Biochemist: What is the target, and where is its site?

Structural biologist: It is an antibiotic biosynthesis monooxygenase from an Ideonella species, possibly just one domain. The site spans helices, strands and loops.

Biochemist: The target sequence is: MTPALEDVATTFPDDLAKAVFRVDKFIVPGPSLPAFFAKMHEIQQVVRQMPGCRRDLLLQQSGGAGEFNVVRIIEWASTEAVESAIATMQRRFKEEGFDPTAFFVQHLGAKTDFGLYRVA

Our starting nanobody is: QVQLVETGGGLVQAGGSLRLSCAASGNIFGIGPMGWFRQAPGKQRELVAAITRGGSTDYADSVKGRFTISRDNTKGSVYLQMNSLKPEDTAVYYCAAWDLYSIYNIPGYWGRGTQVTVSS

A model of the two together, with the target as the first chain:
């Protein structure tokens, strides 16, 4: 069972009406790539329709020395849009009976790197 | 920008106890739930216990009644009291924290792990 995120609605560090970017980096072992991408594409179909989602890119490494072979970049219109998206996805996962912690921990390598960014 | 550091692992005889500690440092504003995972050789990493900022807990069935998770929100620390240890509890134990801003509802931060070895 995935722990509840009791504090999501109250803890965004910057409540400015500016674009924000989620940049999520994954190490996905080769055998897990098909299942991982299938699930990520499913999530993207929902996320791309949400208010405030401006862009949702799922990138696979094609070169370079970086250790993360999958990167997802989501541009959101505001921090409020991110908060609403989190609530929507939590509800959908519960309705589907999907346990995201179990699925992603099973299919990911040793590291993830999740961040929230603004244009400098 | 968040670091999780585990301490308290070691060698203990069956029936004994250990207390694991994990301190979060850096920019910890975006941390919600915290918890412990473990991985034994040749096995998948599994959730052991998790605790929300409000104190709600969740435990793997295999450790219920023997392990207790607790949290100090003022220090940003999480603890795992492990009693009645069995050889089957031998694993690397990882501290984990869930990112409040991730729509995946999965841990965004991981410690390096601490070895727990339970001899018979």
């Amino acid at each position: 069972m995935t722990p509840a995120l009791e504090d999501v609605a109250t803890t965004f560090p910057d409540d400015l009406a500016k674009a924000v970017f989620r940049v999520d980096k994954f190490i996905v072992p080769g055998p897990s790539l098909p299942a991982f991408f299938a699930k990520m594409h499913e999530i993207q179909q929902v996320v791309r329709q949400m208010p405030g989602c401006r862009r949702d890119l799922l990138l696979q490494q094609s070169g370079g020395a970086g250790e993360f072979n999958v990167v997802r970049i989501i541009e959101w219109a505001s921090t409020e849009a991110v908060e609403s998206a989190i609530a929507t996805m939590q509800r959908r996962f519960k309705e589907e009976g999907f346990d995201p912690t179990a699925f992603f921990v099973q299919h990911l390598g040793a590291k993830t790197d999740f961040g929230l960014y603004r244009v400098a | 920008q968040v670091q999780l550091v585990e301490t308290g692992g070691g060698l203990v005889q069956a029936g004994g106890s250990l207390r694991l500690s994990c301190a979060a440092s850096g920019n910890i504003f975006g941390i919600g739930p915290m918890g412990w995972f473990r991985q034994a050789p040749g096995k998948q990493r599994e959730l052991v216990a998790a605790i929300t900022r409000g104190g709600s807990t969740d435990y793997a069935d295999s450790v219920k009644g023997r392990f207790t998770i607790s949290r100090d929100n003022t220090k940003g620390s999480v603890y795992l009291q492990m009693n009645s240890l069995k050889p089957e509890d031998t694993a690397v134990y990882y501290c984990a924290a869930w990112d409040l801003y991730s729509i995946y509802n999965i841990p965004g931060y991981w410690g390096r792990g601490t070895q727990v070895t339970v001899s018979s």

What evidence do we have?

Structural biologist: Every structure is a prediction, and every outcome is computed at its interface, not measured. Each design is compared with the best so far, the incumbent. Numbering is sequential along each chain, without an antibody scheme.

Biochemist: What do Y101I and N105D do in the nanobody's CDR3 loop?

Structural biologist: The start cannot be placed reliably on the target, so neither original residue has known partners. The design is inferior by the score. Its placement is also uncertain, leaving no structural explanation.

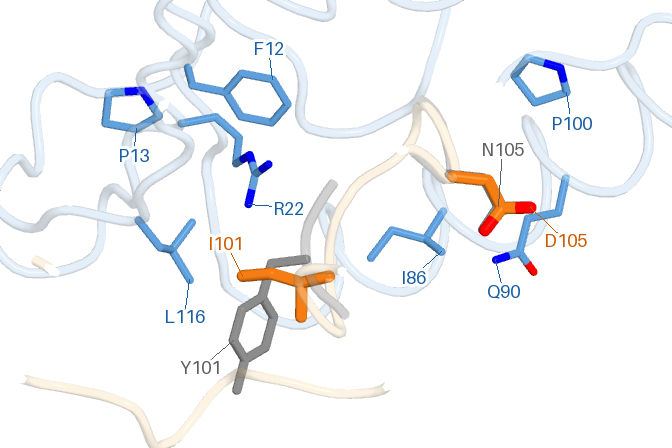
Y101I and N105D near target R22, I86 and L116, with old side chains gray, new ones orange and target residues blue. Here and below, any dashes link polar atoms that lie close in one sampled model; a bond that most other predictions lack is treated as absent in the text.

Biochemist: And N105G with I106P?

Structural biologist: Again the old contacts are unknown. The pair is predicted to be deleterious. No dependable pose emerges to show why, and the start remains the incumbent.

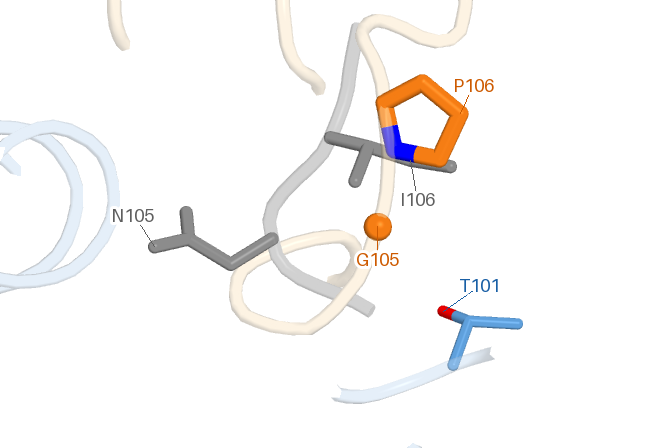
N105G and I106P near target T101, with the old binder superimposed on the new pose.

Biochemist: What about S102D and Y104L?

Structural biologist: Neither CDR3 residue has established partners. Computed binding goes up, and both edits carry forward. A credible pose appears, with binder L104 against target F26, M40 and I43, a greasy patch that plausibly suits leucine. Binder D102 lies near the like-charged target D24, a possible cost. Their separate effects are unknown.

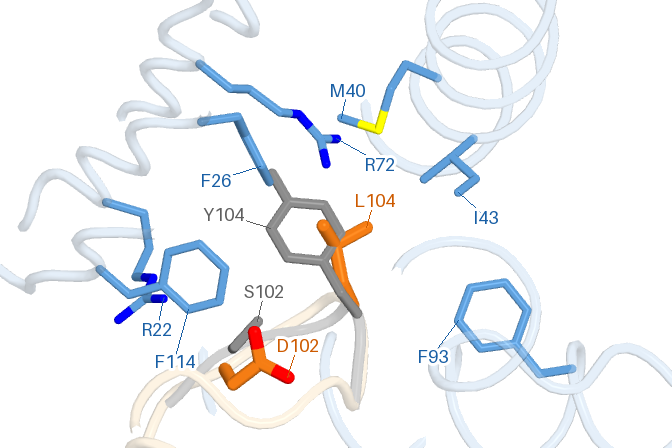
S102D and Y104L with target R22, F26, M40 and I43.

Biochemist: How do I103P and G108S fare?

Structural biologist: Binder I103 rests against target W76, I86 and M89, while binder G108 hydrogen-bonds through its backbone to target T112. The edits are predicted to be very harmful. The pose becomes unreliable. Proline may sacrifice hydrophobic contact and distort the loop, or serine may crowd the backbone.

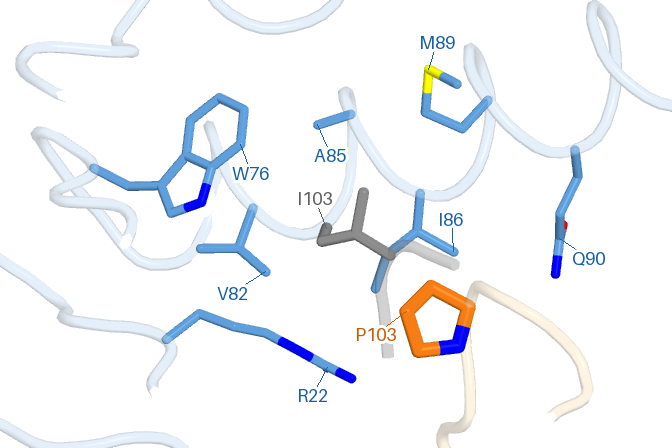
I103P with target W76, I86 and M89.

Biochemist: Suppose we make Y101F and P107T.

Structural biologist: Binder Y101 lies against target T79, V82, I86 and L116, and binder P107 against target T101. Computed binding goes down sharply, and the model no longer settles on a pose. Losing either the tyrosine hydroxyl or proline's rigidity could be responsible.

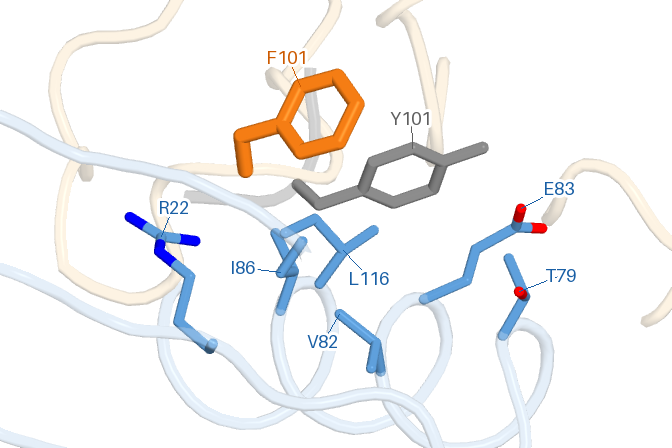
Y101F with target T79, V82, I86 and L116.

Biochemist: What happens with I106F and Y109R?

Structural biologist: Binder I106 contacts target P100, F104 and F114, while binder Y109 only grazes that F114. This design is far superior by the score and becomes the incumbent. Binder F106 nestles among target T101, F104, V105, L108, T112 and F114, and binder R109 forms a salt bridge with target D113. Framework R45 gains hydrogen bonds to the target backbone at L108 and G109, though some CDR3 contacts with target T101 and T112 go. Fuller hydrophobic packing and the charge pair probably both contribute.

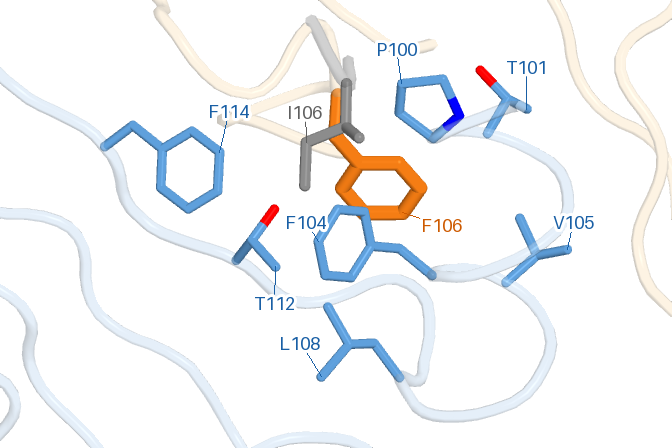
I106F with target T101, F104, V105, L108, T112 and F114.

Biochemist: And D102R with R109Y?

Structural biologist: Binder D102 now has a salt bridge to target R22 and touches target F114, still near D24; binder R109 pairs with target D113. The edits are computed to be strongly unfavorable. No trustworthy pose remains. Both salt bridges are given up, and the new arginine may repel target R22.

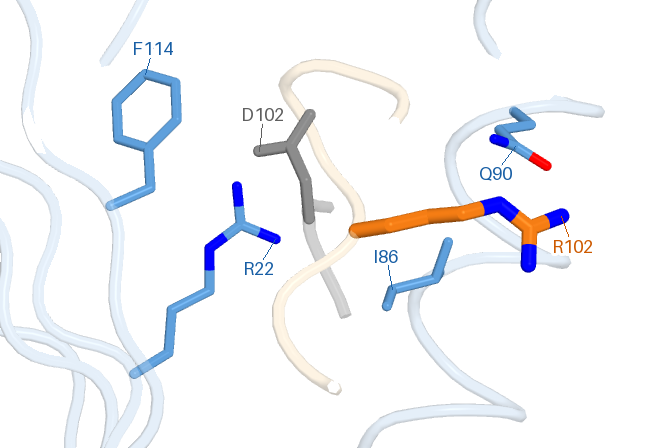
D102R with target R22 and F114.

Biochemist: What of D99K and P107G?

Structural biologist: Binder D99 also forms a salt bridge with target R22, and the backbone of binder P107 hydrogen-bonds to target T112. The design is much inferior by the score, and its position is uncertain. Lysine beside that arginine could be repulsive, and glycine could loosen the loop.

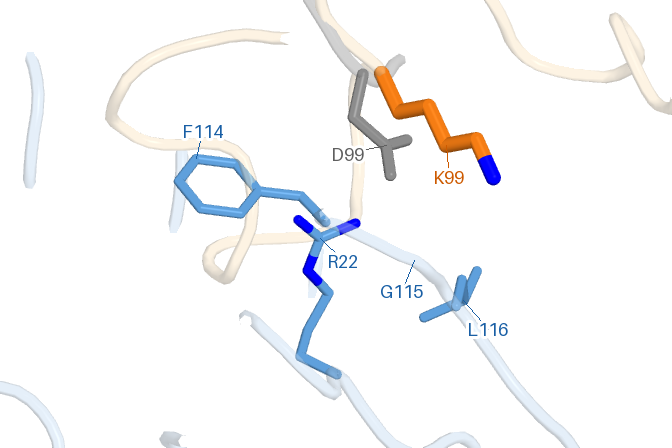
D99K near target R22, F114 and L116, with the variant overlaid on the earlier pose.

Biochemist: How about D99I and N105D?

Structural biologist: Binder D99 has that bridge to target R22, while binder N105 merely brushes target P100 and T101. The pair is predicted to be beneficial, giving a new incumbent. Binder I99 lies against target F114 and L116, and the backbones of binder I99 and L100 hydrogen-bond to target R22. Binder D105 stays peripheral. Binder R45 loses its bond to target G109, and binder D102 its contact with target F114. The new packing and hydrogen bonds may outweigh the lost bridge, although neither edit is isolated.

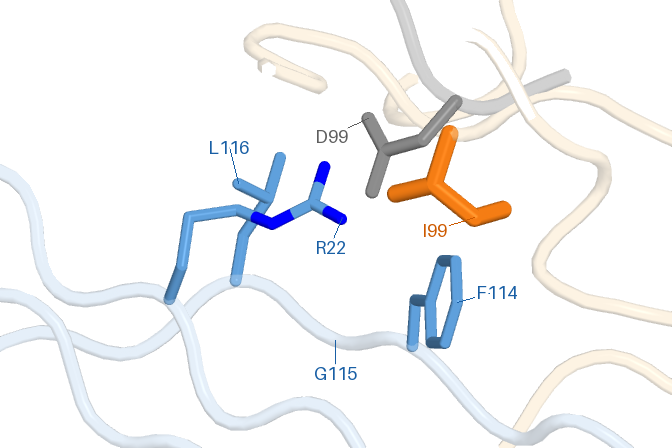
D99I with target R22, F114 and L116.

Biochemist: What do G30N, in CDR1, and G108D do?

Structural biologist: Binder G30 scarcely reaches target L116, and binder G108 shares a backbone-to-backbone hydrogen bond with target F114. Computed binding goes down steeply. Binder N30 finds no consistent partner. Binder D108 touches and hydrogen-bonds to target T112 and F114, but the backbone pairing is gone, and binder I99 loses its hold on target R22 and F114. A side chain at 108 may disturb the fit more than its new bonds repay.

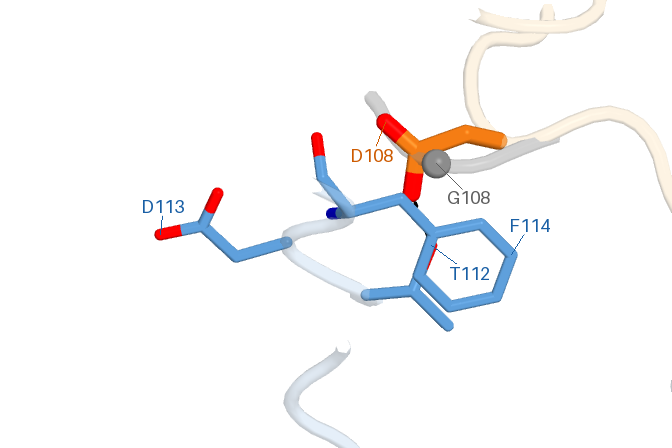
G108D with target T112, D113 and F114.

Biochemist: And Y101D with F106Y?

Structural biologist: Binder Y101 contacts target V20, T79, V82, E83 and L116, with a backbone hydrogen bond to target R22. Binder F106 sits among target T101, F104, V105, L108 and T112. The edits are predicted to be severely deleterious. The pose moves, binder D101 has no lasting contact, and binder Y106 only skims target T101. Both edits add polarity against largely nonpolar surfaces, which is probably costly.

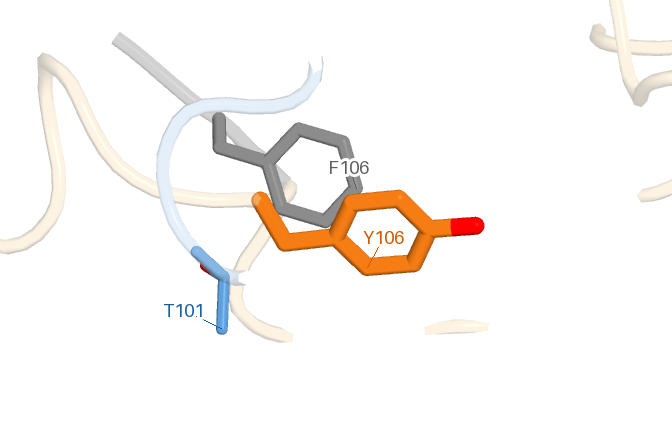
F106Y near target T101, with the old binder superimposed on the new pose.

Biochemist: What about Y101H with R109Y?

Structural biologist: Binder Y101 has that broad contact, and binder R109 its bridge to target D113. This combination is computed to be highly unfavorable. Binder H101 keeps the backbone bond and touches target E83, I86 and L116, but misses V20, T79 and V82. Binder Y109 lies against target D113 and hydrogen-bonds to the target F114 backbone. Binder I99 and L100 lose their bonds to target R22. The smaller ring at 101 and the missing charge are both plausible causes.

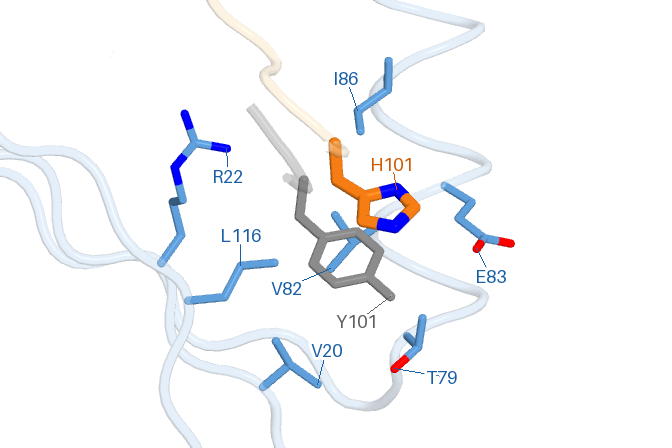
Y101H with target V20, R22, T79, V82, E83 and L116.

Biochemist: How do D102F and D105S fare?

Structural biologist: Binder D102 bridges to target R22, near D24, while binder D105 makes only glancing contact with target P100 and T101. The design is far inferior by the score and cannot be placed with confidence. Since position 105 touches so little, the lost bridge or the added bulk at 102 is the likelier cause.

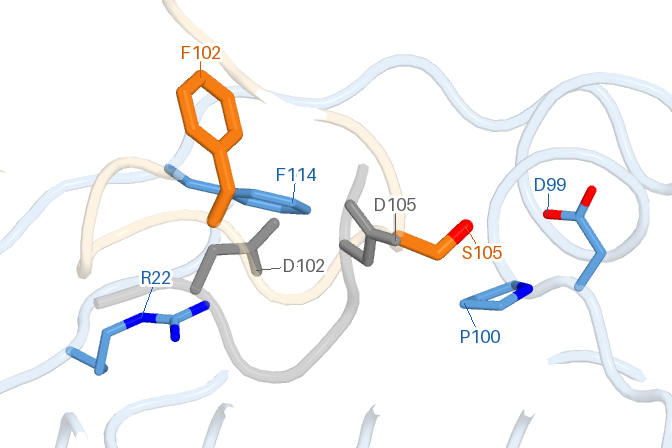
D102F and D105S with target R22, P100 and F114.

Biochemist: Consider F106W and G108M.

Structural biologist: Binder F106 occupies the patch around target F104 and V105, and binder G108 pairs with the target F114 backbone. The edits are predicted to be very harmful. The pose is no longer dependable. Both add bulk, perhaps more than this stretch can accommodate.

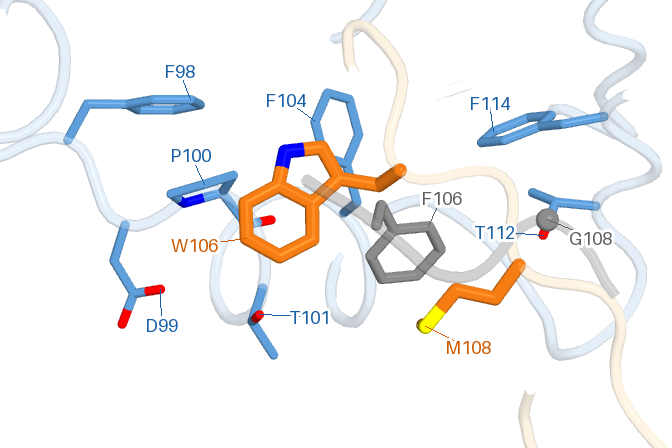
F106W and G108M near target F104, T112 and F114, with the variant overlaid on the earlier pose.

Biochemist: And F106L with P107G?

Structural biologist: Binder F106 has the same partners, and binder P107 its backbone bond to target T112. Computed binding goes down a long way, with no convincing pose. Leucine may underfill the space, or glycine may leave the loop too flexible.

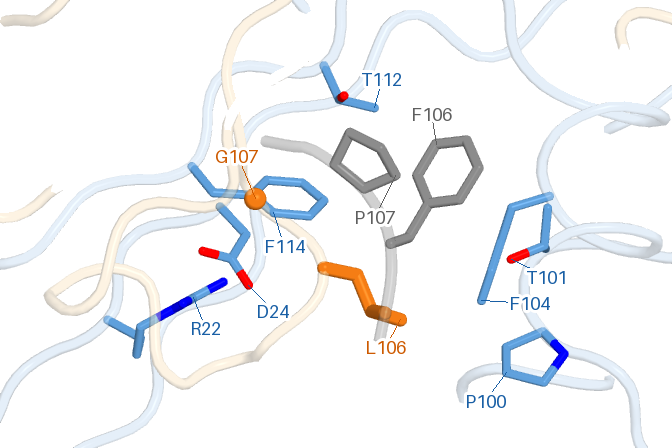
F106L and P107G near target T101, F104 and T112, with the variant overlaid on the earlier pose.

Biochemist: What happens when L104Y accompanies F106I?

Structural biologist: Binder L104 contacts target F26, M40, I43 and F104, the last shared with binder F106. These reversions are computed to be strongly unfavorable. Binder Y104 hydrogen-bonds to target D24 and R72 but leaves target I43 and F104. Binder I106 touches target P100, F104 and F114, and the binder D102 bridge to target R22 disappears. The new polar bonds apparently cannot offset the altered packing and lost bridge.

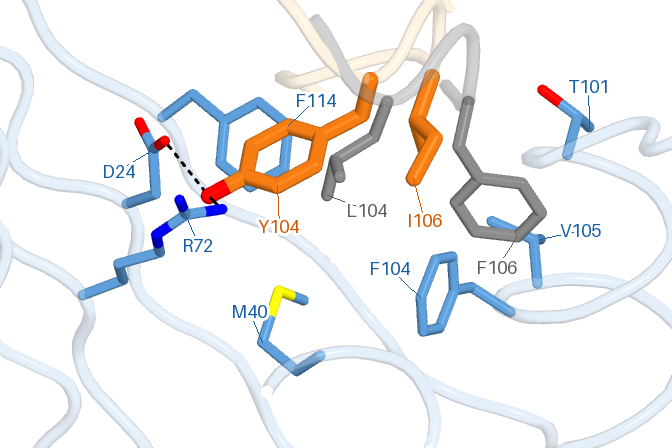
L104Y and F106I with target D24, M40, R72, F104 and F114.

Biochemist: Which design is best overall?

Structural biologist: The one carrying D99I, S102D, Y104L, N105D, I106F and Y109R. It is far superior to the start by the score, with a confidently predicted interface, though real binding is unknown.

Its sequence is: QVQLVETGGGLVQAGGSLRLSCAASGNIFGIGPMGWFRQAPGKQRELVAAITRGGSTDYADSVKGRFTISRDNTKGSVYLQMNSLKPEDTAVYYCAAWILYDILDFPGRWGRGTQVTVSS

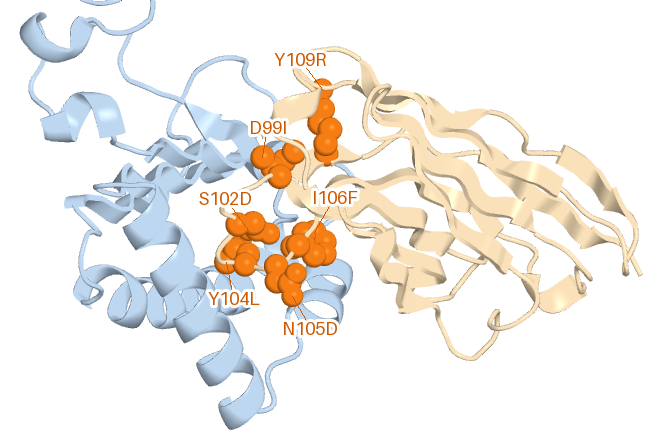
The final complex, with the target pale blue, the binder pale orange and side chains that differ from the start as orange spheres.

Biochemist: So what does this target want from a binder?

Structural biologist: The predictions favor a largely hydrophobic CDR3, though paired edits leave individual preferences inferred. Binder I99 covers target F114 and L116, and binder Y101 spans target V20, T79 and V82. Binder I103 meets target V47, W76, I86 and M89; binder L104 meets target F26, M40 and I43; and binder F106 meets target F104, V105 and L108.

The favored charges are an acid at binder 102 for target R22 and arginine at binder 109 for target D113. The backbone of binder 99 to 101 bonds to target R22, while binder P107 and G108 bond to target T112 and F114. Framework F37, Q44 and W110 add support.

The predictions argue against positive charge facing target R22, small polar residues at binder 101, replacing binder F106 or P107, and any added side chain at binder 108. Extra hydrogen bonds are not expected to help when they cost packing or backbone pairing.